Student: The target is a response regulatory domain-containing protein from Gammaproteobacteria: MSRRIAIVEDEVAIRENYADVLRKQGYEVQTYANRKEAMSAFDLRLPNLAIIDIGLENEIDGGFTLCQSLRSMSDTLPIIFP

The starting antibody Fv is: VH: QVQLVQSGAEVKKPGSSVKVSCKASGGTISSGKTSWVRQAPGQGLEWMGWIIPILDMTNYAQKFQGRVIITADESSNTAYMELNSLKSEDTAVYYCAKDIGYPGRGGSVILIGGLEIWGQGTMVTVSS VL: DIVLTQTPLSLPVSLGDQASISCRSSQSPLSANGRSYVHWYLQKPGQSPKLLIYKISNRASGVPDRFSGSGSGTDFTLKISRVEAEDLGVYFCSQTTFLGSETFGAGTKLELK

This is the structural model for those sequences.
């Protein structure tokens, strides 16, 4: 059974590269360009792992803000900040 | 503090294989990323590959694709690098090294990208 | 494939000198290969490499503030404000891409005149 990975990254070239690599490894990958899109999807269904850009939306801590919101929904979801 | 201790030096004949171990203490082998880097005598550093256990994923340098196998065993807290079909050009010191990252909130990890912790190195000599 | 070009390959100094080492990448950190970063290592004779600077300008734990890193685009620099005897050795730059390859420069030997 494929594990579901979410990628939250506003740079389209980087986002698509991460998705391509992980899909070739057999993961089910959903991509989001910003925090609003990610949270809307996560409210309906959480991923099994999230990869989040720290400087999301050109904010120094944009990825940490999203992580804080996710922790109100799950305190165990693995999150990687590349 | 995390430490990496590697297996001892080996002398090998061409055509054989070597498997170098890298045991972690003060932390888990499965955290972050473990990379293998070699250095031929008098030469620079050469990346061979890495393993990221949380992603169940390995990546090998194209030069070594098909000859190298990198694994991690959580029960023994040890990573391994196996290099097959050895040639004299494979004579080098082999290092394991880790990006252990910073612990984030709720079990998240912030990778630093650099290899912060290095093993002591394992000399592998390939001679006929 | 990313190629890192270090200059100079040998840098003779006197203790107390400033030193500057250059690393130029064949590929931008924001390329289609994903987000990538440059790091710096020091290797002393008979020792494993030691991380000095990660992600361009961040000093690793225990690294003195006489070491600084900077750069943008494809050009990166490591500076040592006042060289001490313990700083002698070979300096490597490295470029890493998340989920991708890791590349090292050929090294710069910092040595006494």
């Amino acid at each position: 059974m494929s594990r579901r990975i979410a990628i939250v990254e506003d740079e389209v070239a980087i986002r698509e590269n991460y998705a391509d690599v992980l899909r070739k490894q057999g993961y089910e990958v959903q991509t989001y360009a910003n925090r609003k899109e990610a949270m809307s999807a996560f409210d309906l269904r959480l991923p099994n792992l999230a990869i989040i850009d720290i400087g999301l939306e050109n904010e120094i801590d944009g990825g940490f803000t999203l992580c804080q919101s996710l922790r109100s929904m799950s305190d165990t979801l693995p999150i990687i900040f590349p | 503090q995390v430490q990496l201790v590697q297996s001892g030096a080996e002398v090998k004949k061409p055509g054989s294989s070597v498997k170098v171990s890298c045991k972690a203490s003060g932390g888990t082998i499965s955290s972050g990323k473990t990379s293998w880097v070699r250095q031929a005598p008098g030469q620079g550093l050469e990346w061979m590959g890495w393993i990221i256990p949380i992603l169940d994923m390995t990546n090998y340098a194209q030069k070594f694709q098909g000859r190298v196998i990198i694994t991690a065993d959580e029960s023994s807290n040890t990573a391994y690098m196996e290099l097959n079909s050895l040639k004299s050009e494979d004579t080098a010191v082999y290092y394991c090294a880790k990006d252990i990252g910073y612990p984030g909130r709720g079990g998240s990890v912030i990778l630093i990208g650099g290899l912060e912790i290095w093993g002591q190195g394992t000399m592998v000599t390939v001679s006929s | 494939d990313i190629v890192l070009t270090q200059t100079p390959l040998s840098l003779p100094v006197s203790l107390g000198d400033q030193a500057s080492i250059s690393c130029r990448s064949s590929q931008s950190p924001l390329s289609a290969n994903g987000r990538s970063y440059v790091h710096w290592y020091l290797q002393k004779p008979g020792q494993s490499p030691k991380l000095l600077i990660y992600k361009i300008s961040n000093r690793a734990s225990g690294v003195p503030d006489r070491f600084s890193g900077s750069g943008s685009g494809t050009d990166f620099t490591l500076k040592i404000s006042r060289v001490e005897a313990e700083d002698l050795g070979v300096y490597f730059c490295s470029q890493t891409t998340f989920l991708g390859s890791e590349t090292f420069g050929a090294g710069t030997k910092l040595e006494l005149k």

Where do they meet?

Tutor: Around the target's hydrophobic Ile79–Phe81 strand, its Ile14–Gln25 helical face and an acidic patch including Glu9 and Asp53. H: and L: mark the heavy and light chains, each numbered sequentially; unprefixed residues are the target's. All structures and binding changes here are computed, with no measurement to confirm them.

Student: What does H:Ile110Phe do in CDR-H3?

Tutor: Predicted affinity increases, making this the incumbent. Isoleucine lay against Phe64 and Phe81; phenylalanine contacts Ile80 and forms backbone hydrogen bonds with Ile79 and Phe81, as H:Val109 originally did. The loop seems to pair with the strand in a new register.

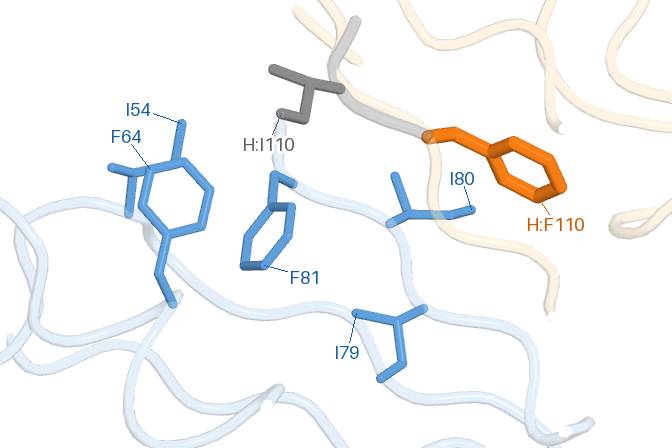
H:Ile110Phe near Phe64, Ile80 and Phe81, with the old side chain gray, the new orange and target residues blue. Here and below, any dashes link polar atoms that lie close in one sampled model; the text follows the consensus of the predictions, so the two can differ.

Student: And H:Ile54Tyr, H:Leu55Ile, H:Phe110Ile and L:Lys55Thr?

Tutor: They are predicted to destabilize the complex greatly. No reliable placement emerges, so the cause is unclear. In the incumbent, the two CDR-H2 residues cover Leu49, Pro78 and Ile80, while L:Lys55 hydrogen-bonds to Pro82's backbone.

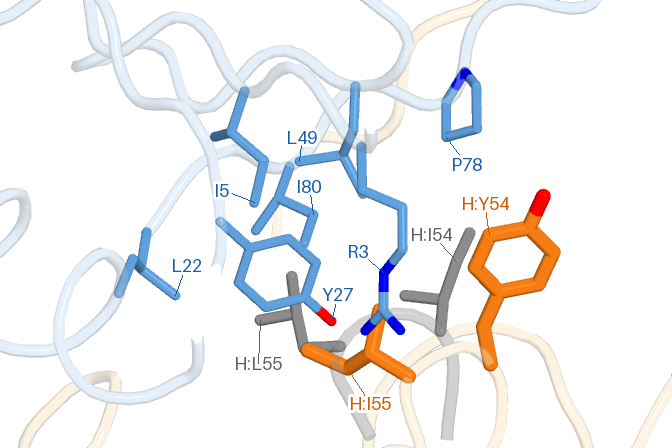
H:Leu55Ile and H:Ile54Tyr laid onto the earlier pose, near Leu49, Pro78 and Ile80.

Student: What about H:Ser108Met, H:Val109Thr, H:Leu111Thr and L:Ala32Val?

Tutor: This variant is predicted to bind better and becomes the incumbent. H:Met108 keeps serine's backbone pairing with Ile79, adding contacts with Thr76 and Pro78 and a backbone hydrogen bond to Arg71. H:Thr109 still meets Phe81 but also hydrogen-bonds to Arg71, plausibly through its hydroxyl. H:Thr111 and L:Val32 only graze the target, while L:Arg35 gains bonds to Asp10 and Tyr18. No single mutation can take the credit.

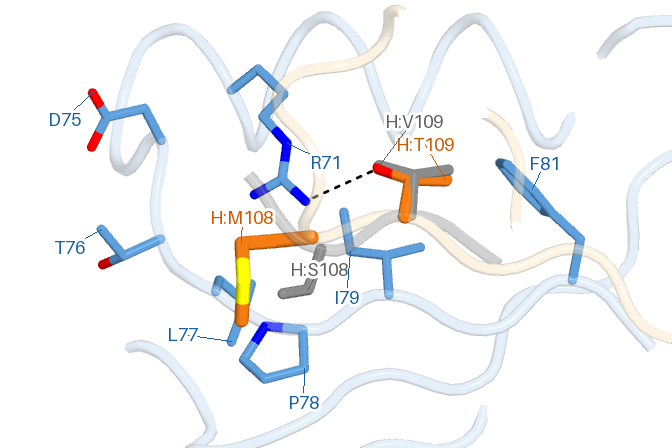
H:Ser108Met and H:Val109Thr beside Arg71, Thr76, Pro78 and Phe81.

Student: How does H:Thr111Ala fare?

Tutor: Predicted affinity is essentially unchanged, so the incumbent stays. Both residues merely brush Phe81. L:Arg35 loses its Asp10 salt bridge, which therefore seems dispensable.

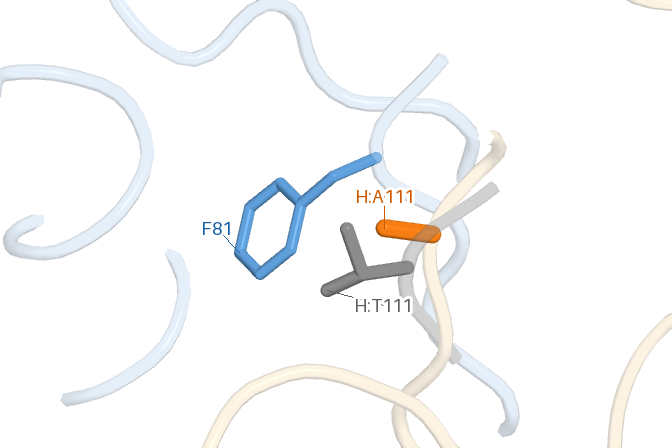
H:Thr111Ala beside Phe81.

Student: Take H:Ile54Trp, H:Met57Val, H:Phe110Trp and L:Asn33His.

Tutor: Predicted binding holds about level, and none is kept. H:Trp54 adds Ile80 to its Leu49 and Pro78 contacts, H:Val57 still meets Gln25, and H:Trp110 preserves the strand pairing. L:His33 loses the hydrogen bond to Asn17, so gains and losses may cancel.

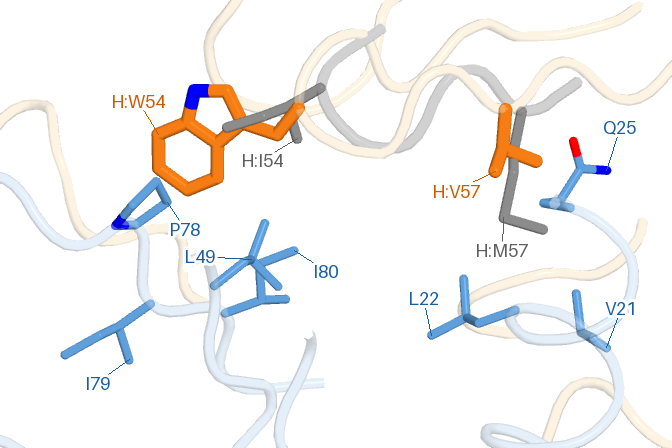
H:Ile54Trp and H:Met57Val near Gln25, Leu49, Pro78 and Ile80.

Student: What follows from H:Ile54Val, H:Leu55Tyr, L:Lys55Leu and L:Phe98Ile?

Tutor: Predicted affinity decreases sharply, and the model cannot place the antibody reliably. The step alters both CDR-H2 contacts with Leu49, removes the amine that bonds to Pro82, and takes CDR-L3's ring away from Tyr18, Ile51, Ile80 and Pro82. Any could contribute.

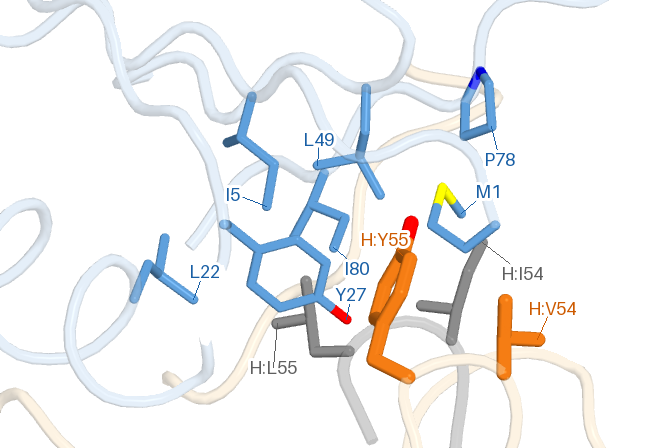
H:Leu55Tyr and H:Ile54Val laid onto the earlier pose, near Tyr27, Leu49 and Ile80.

Student: And H:Leu55Arg, H:Phe110Leu, L:Asn33Trp and L:Tyr37Lys?

Tutor: The variant is predicted to bind far worse, with no trustworthy pose. A charge where H:Leu55 met Leu49 and Ile80 could be costly, as could bulk where L:Asn33 met Asn17. L:Tyr37 had no consistent target contact.

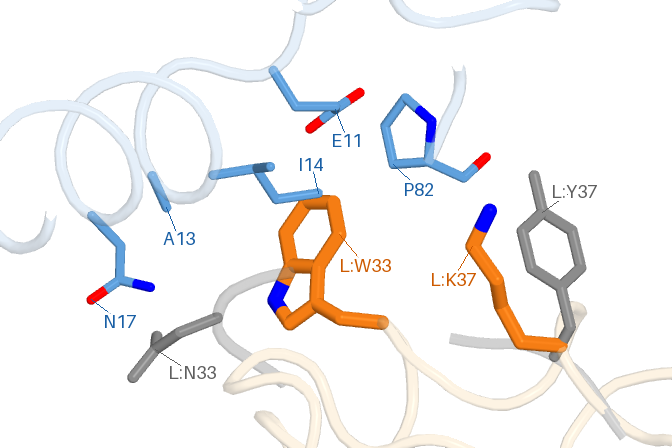
L:Asn33Trp and L:Tyr37Lys laid onto the earlier pose, near Ile14, Asn17 and Pro82.

Student: What of H:Met57Leu, H:Phe110Arg, L:Gly34His and L:Arg35Thr?

Tutor: Together they are predicted to destabilize the complex. L:Thr35 touches Ile14 and Tyr18 but lacks arginine's salt bridges to Glu9, Asp10 and Asp53. The pose shifts: H:Arg110 cedes the strand pairing to H:Thr109, and H:Met108 leaves Arg71, Thr76 and Pro78. Either disruption could matter; contacts at H:57 and L:34 change little.

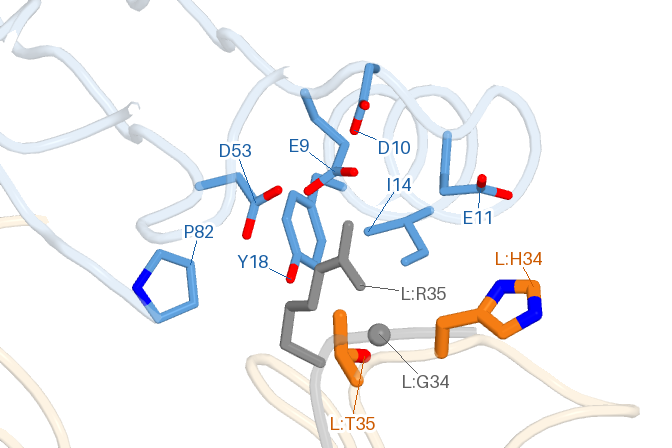
L:Arg35Thr and L:Gly34His near Glu9, Asp10, Ile14 and Asp53.

Student: What does L:Asn33Asp do in CDR-L1?

Tutor: Predicted affinity decreases steeply. Asparagine rested against Asn17 with a backbone hydrogen bond; aspartate only skims that helix. L:Arg35 also loses its Asp10 and Tyr18 bonds. The histidine variant shed these same bonds without a net penalty, so I suspect negative charge near the acidic patch.

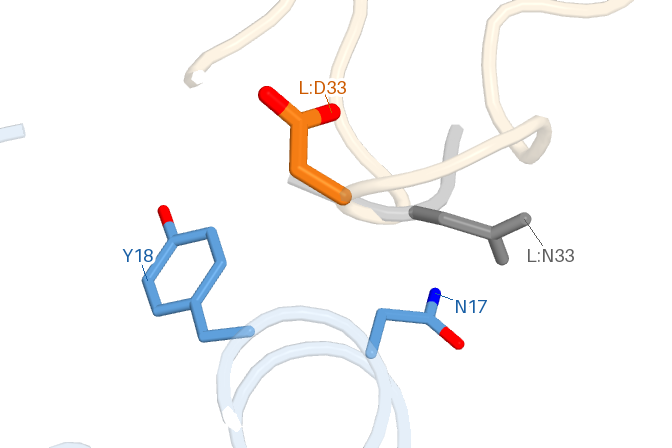
L:Asn33Asp beside Asn17 and Tyr18.

Student: Consider H:Leu55Ala, H:Arg105Lys, L:Gly34Asp and L:Arg35Pro.

Tutor: These are predicted to destabilize the complex severely. L:Pro35 forfeits the salt bridges, H:Ala55 keeps Leu49 but loses Ile80 and the Tyr27 bond, and H:Lys105 leaves Phe64. L:Asp34 grazes Asn17 and may compound the charge mismatch.

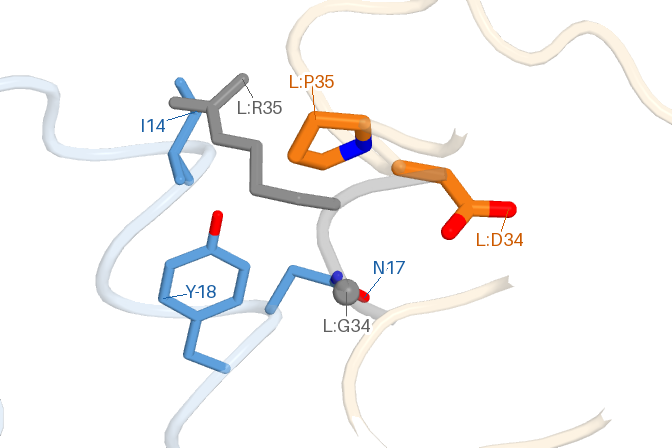
L:Arg35Pro and L:Gly34Asp near Ile14, Asn17 and Tyr18, with the old binder laid onto the new pose.

Student: How about H:Leu55Gln, H:Ile112Val, L:Gly34Leu and L:Phe98Tyr?

Tutor: Much worse binding is predicted, without a dependable pose to explain it. Glutamine and tyrosine may bring unwelcome polar groups to hydrophobic surfaces. The step also shortens H:Ile112, which lay against Ile80, and enlarges L:Gly34 near Ile14 and Tyr18.

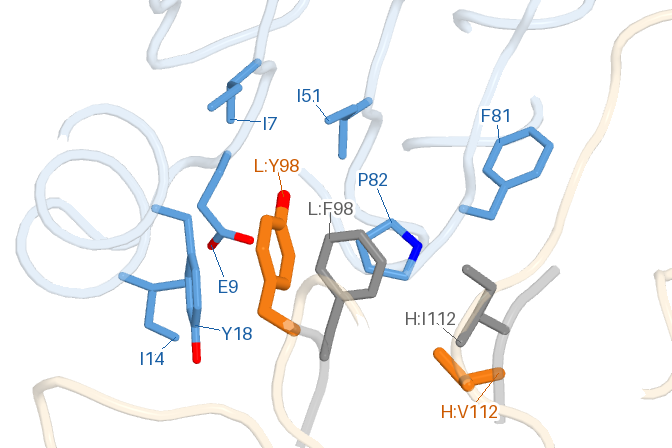
L:Phe98Tyr and H:Ile112Val near Tyr18, Ile51, Phe81 and Pro82.

Student: And H:Met108Pro?

Tutor: Predicted affinity stays about the same, so methionine remains. Proline retains the Thr76 and Pro78 contacts and backbone bonds to Arg71 and Ile79, suggesting that a long side chain is unnecessary.

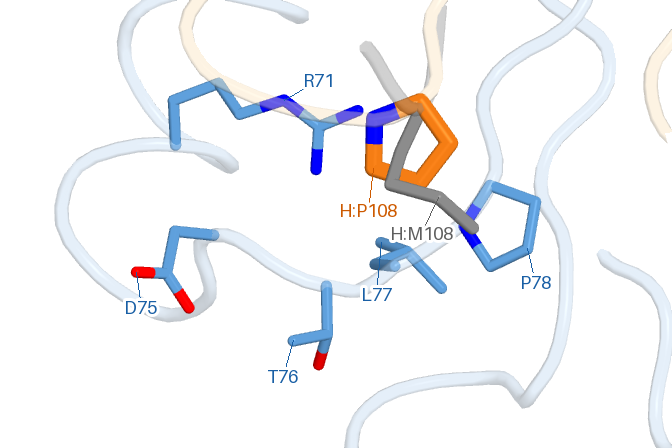
H:Met108Pro beside Arg71, Thr76 and Pro78.

Student: What happens with H:Arg105Gly, H:Met108Lys, H:Thr109Ile and H:Thr111Asn?

Tutor: The complex is predicted to be about equally stable, and the incumbent stands. Contacts with Phe64 and Pro78 go, as do the Arg71 hydrogen bonds, though H:Ile109 leans against Arg71 and Phe81. H:Asn111 remains peripheral. H:Lys108 still pairs with Ile79, hinting that the backbone matters most here.

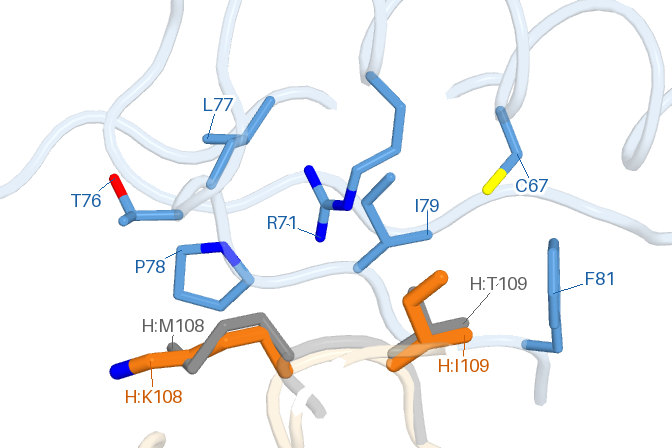
H:Met108Lys and H:Thr109Ile near Arg71, Thr76, Ile79 and Phe81.

Student: What about L:Phe98Trp?

Tutor: It is predicted to bind worse. Tryptophan meets the same Tyr18, Ile51, Ile80 and Pro82, and the lost Asp10 bridge seemed harmless earlier. The contacts leave this unexplained; perhaps the larger ring fits less comfortably.

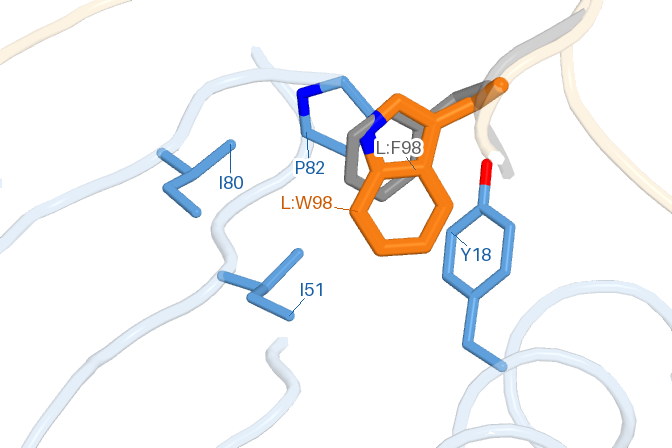
L:Phe98Trp among Tyr18, Ile51, Ile80 and Pro82.

Student: And H:Arg105Gly by itself?

Tutor: Predicted affinity hardly moves, and it is not kept. Glycine gives up Phe64 and only brushes Arg71 and Asp75, so arginine's contact apparently contributes little.

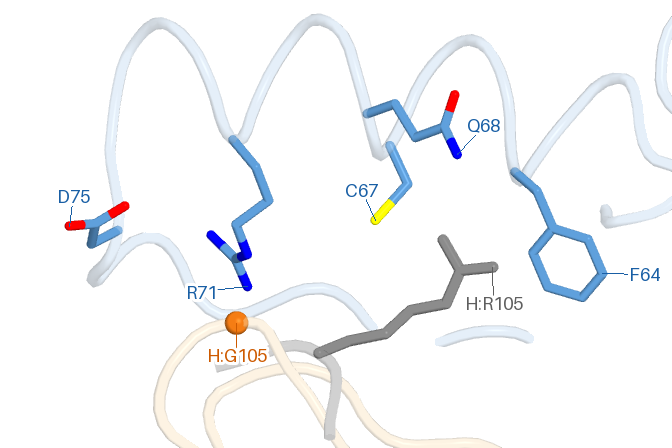
H:Arg105Gly near Phe64, Arg71 and Asp75.

Student: Which design comes out best?

Tutor: The one carrying H:Ser108Met, H:Val109Thr, H:Ile110Phe, H:Leu111Thr and L:Ala32Val. It is predicted to bind far better than the start, with moderate confidence in its interface: VH: QVQLVQSGAEVKKPGSSVKVSCKASGGTISSGKTSWVRQAPGQGLEWMGWIIPILDMTNYAQKFQGRVIITADESSNTAYMELNSLKSEDTAVYYCAKDIGYPGRGGMTFTIGGLEIWGQGTMVTVSS VL: DIVLTQTPLSLPVSLGDQASISCRSSQSPLSVNGRSYVHWYLQKPGQSPKLLIYKISNRASGVPDRFSGSGSGTDFTLKISRVEAEDLGVYFCSQTTFLGSETFGAGTKLELK

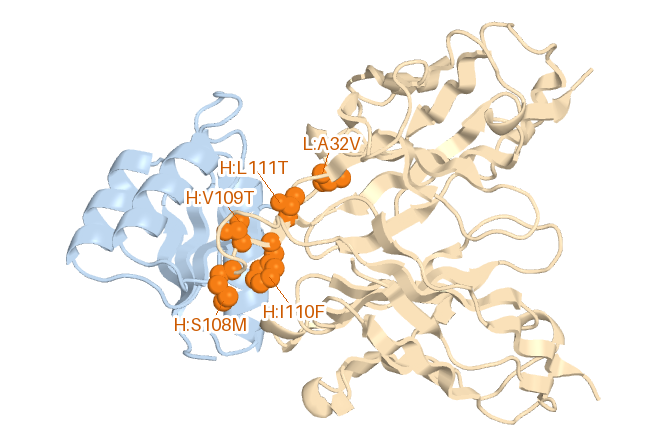
The final complex, target pale blue and binder pale orange, with changed side chains as orange spheres.

Student: What does this target want from a binder?

Tutor: The predictions favor CDR-H3 backbone pairing with Ile79 and Phe81 through H:108, H:110 and H:112, with an aromatic residue at H:110. They favor phenylalanine over tryptophan at L:98, and neutral asparagine over aspartate at L:33.

They also favor keeping L:Arg35 against Glu9 and Asp53, and hydrophobic H:Leu55 against Leu49 and Ile80. Every variant replacing either is predicted to bind worse, though always alongside other mutations. H:105, H:108 and H:111 tolerate varied side chains. The changes to avoid appear to be extra bulk at L:98, polar groups on the hydrophobic patches, and negative charge in CDR-L1.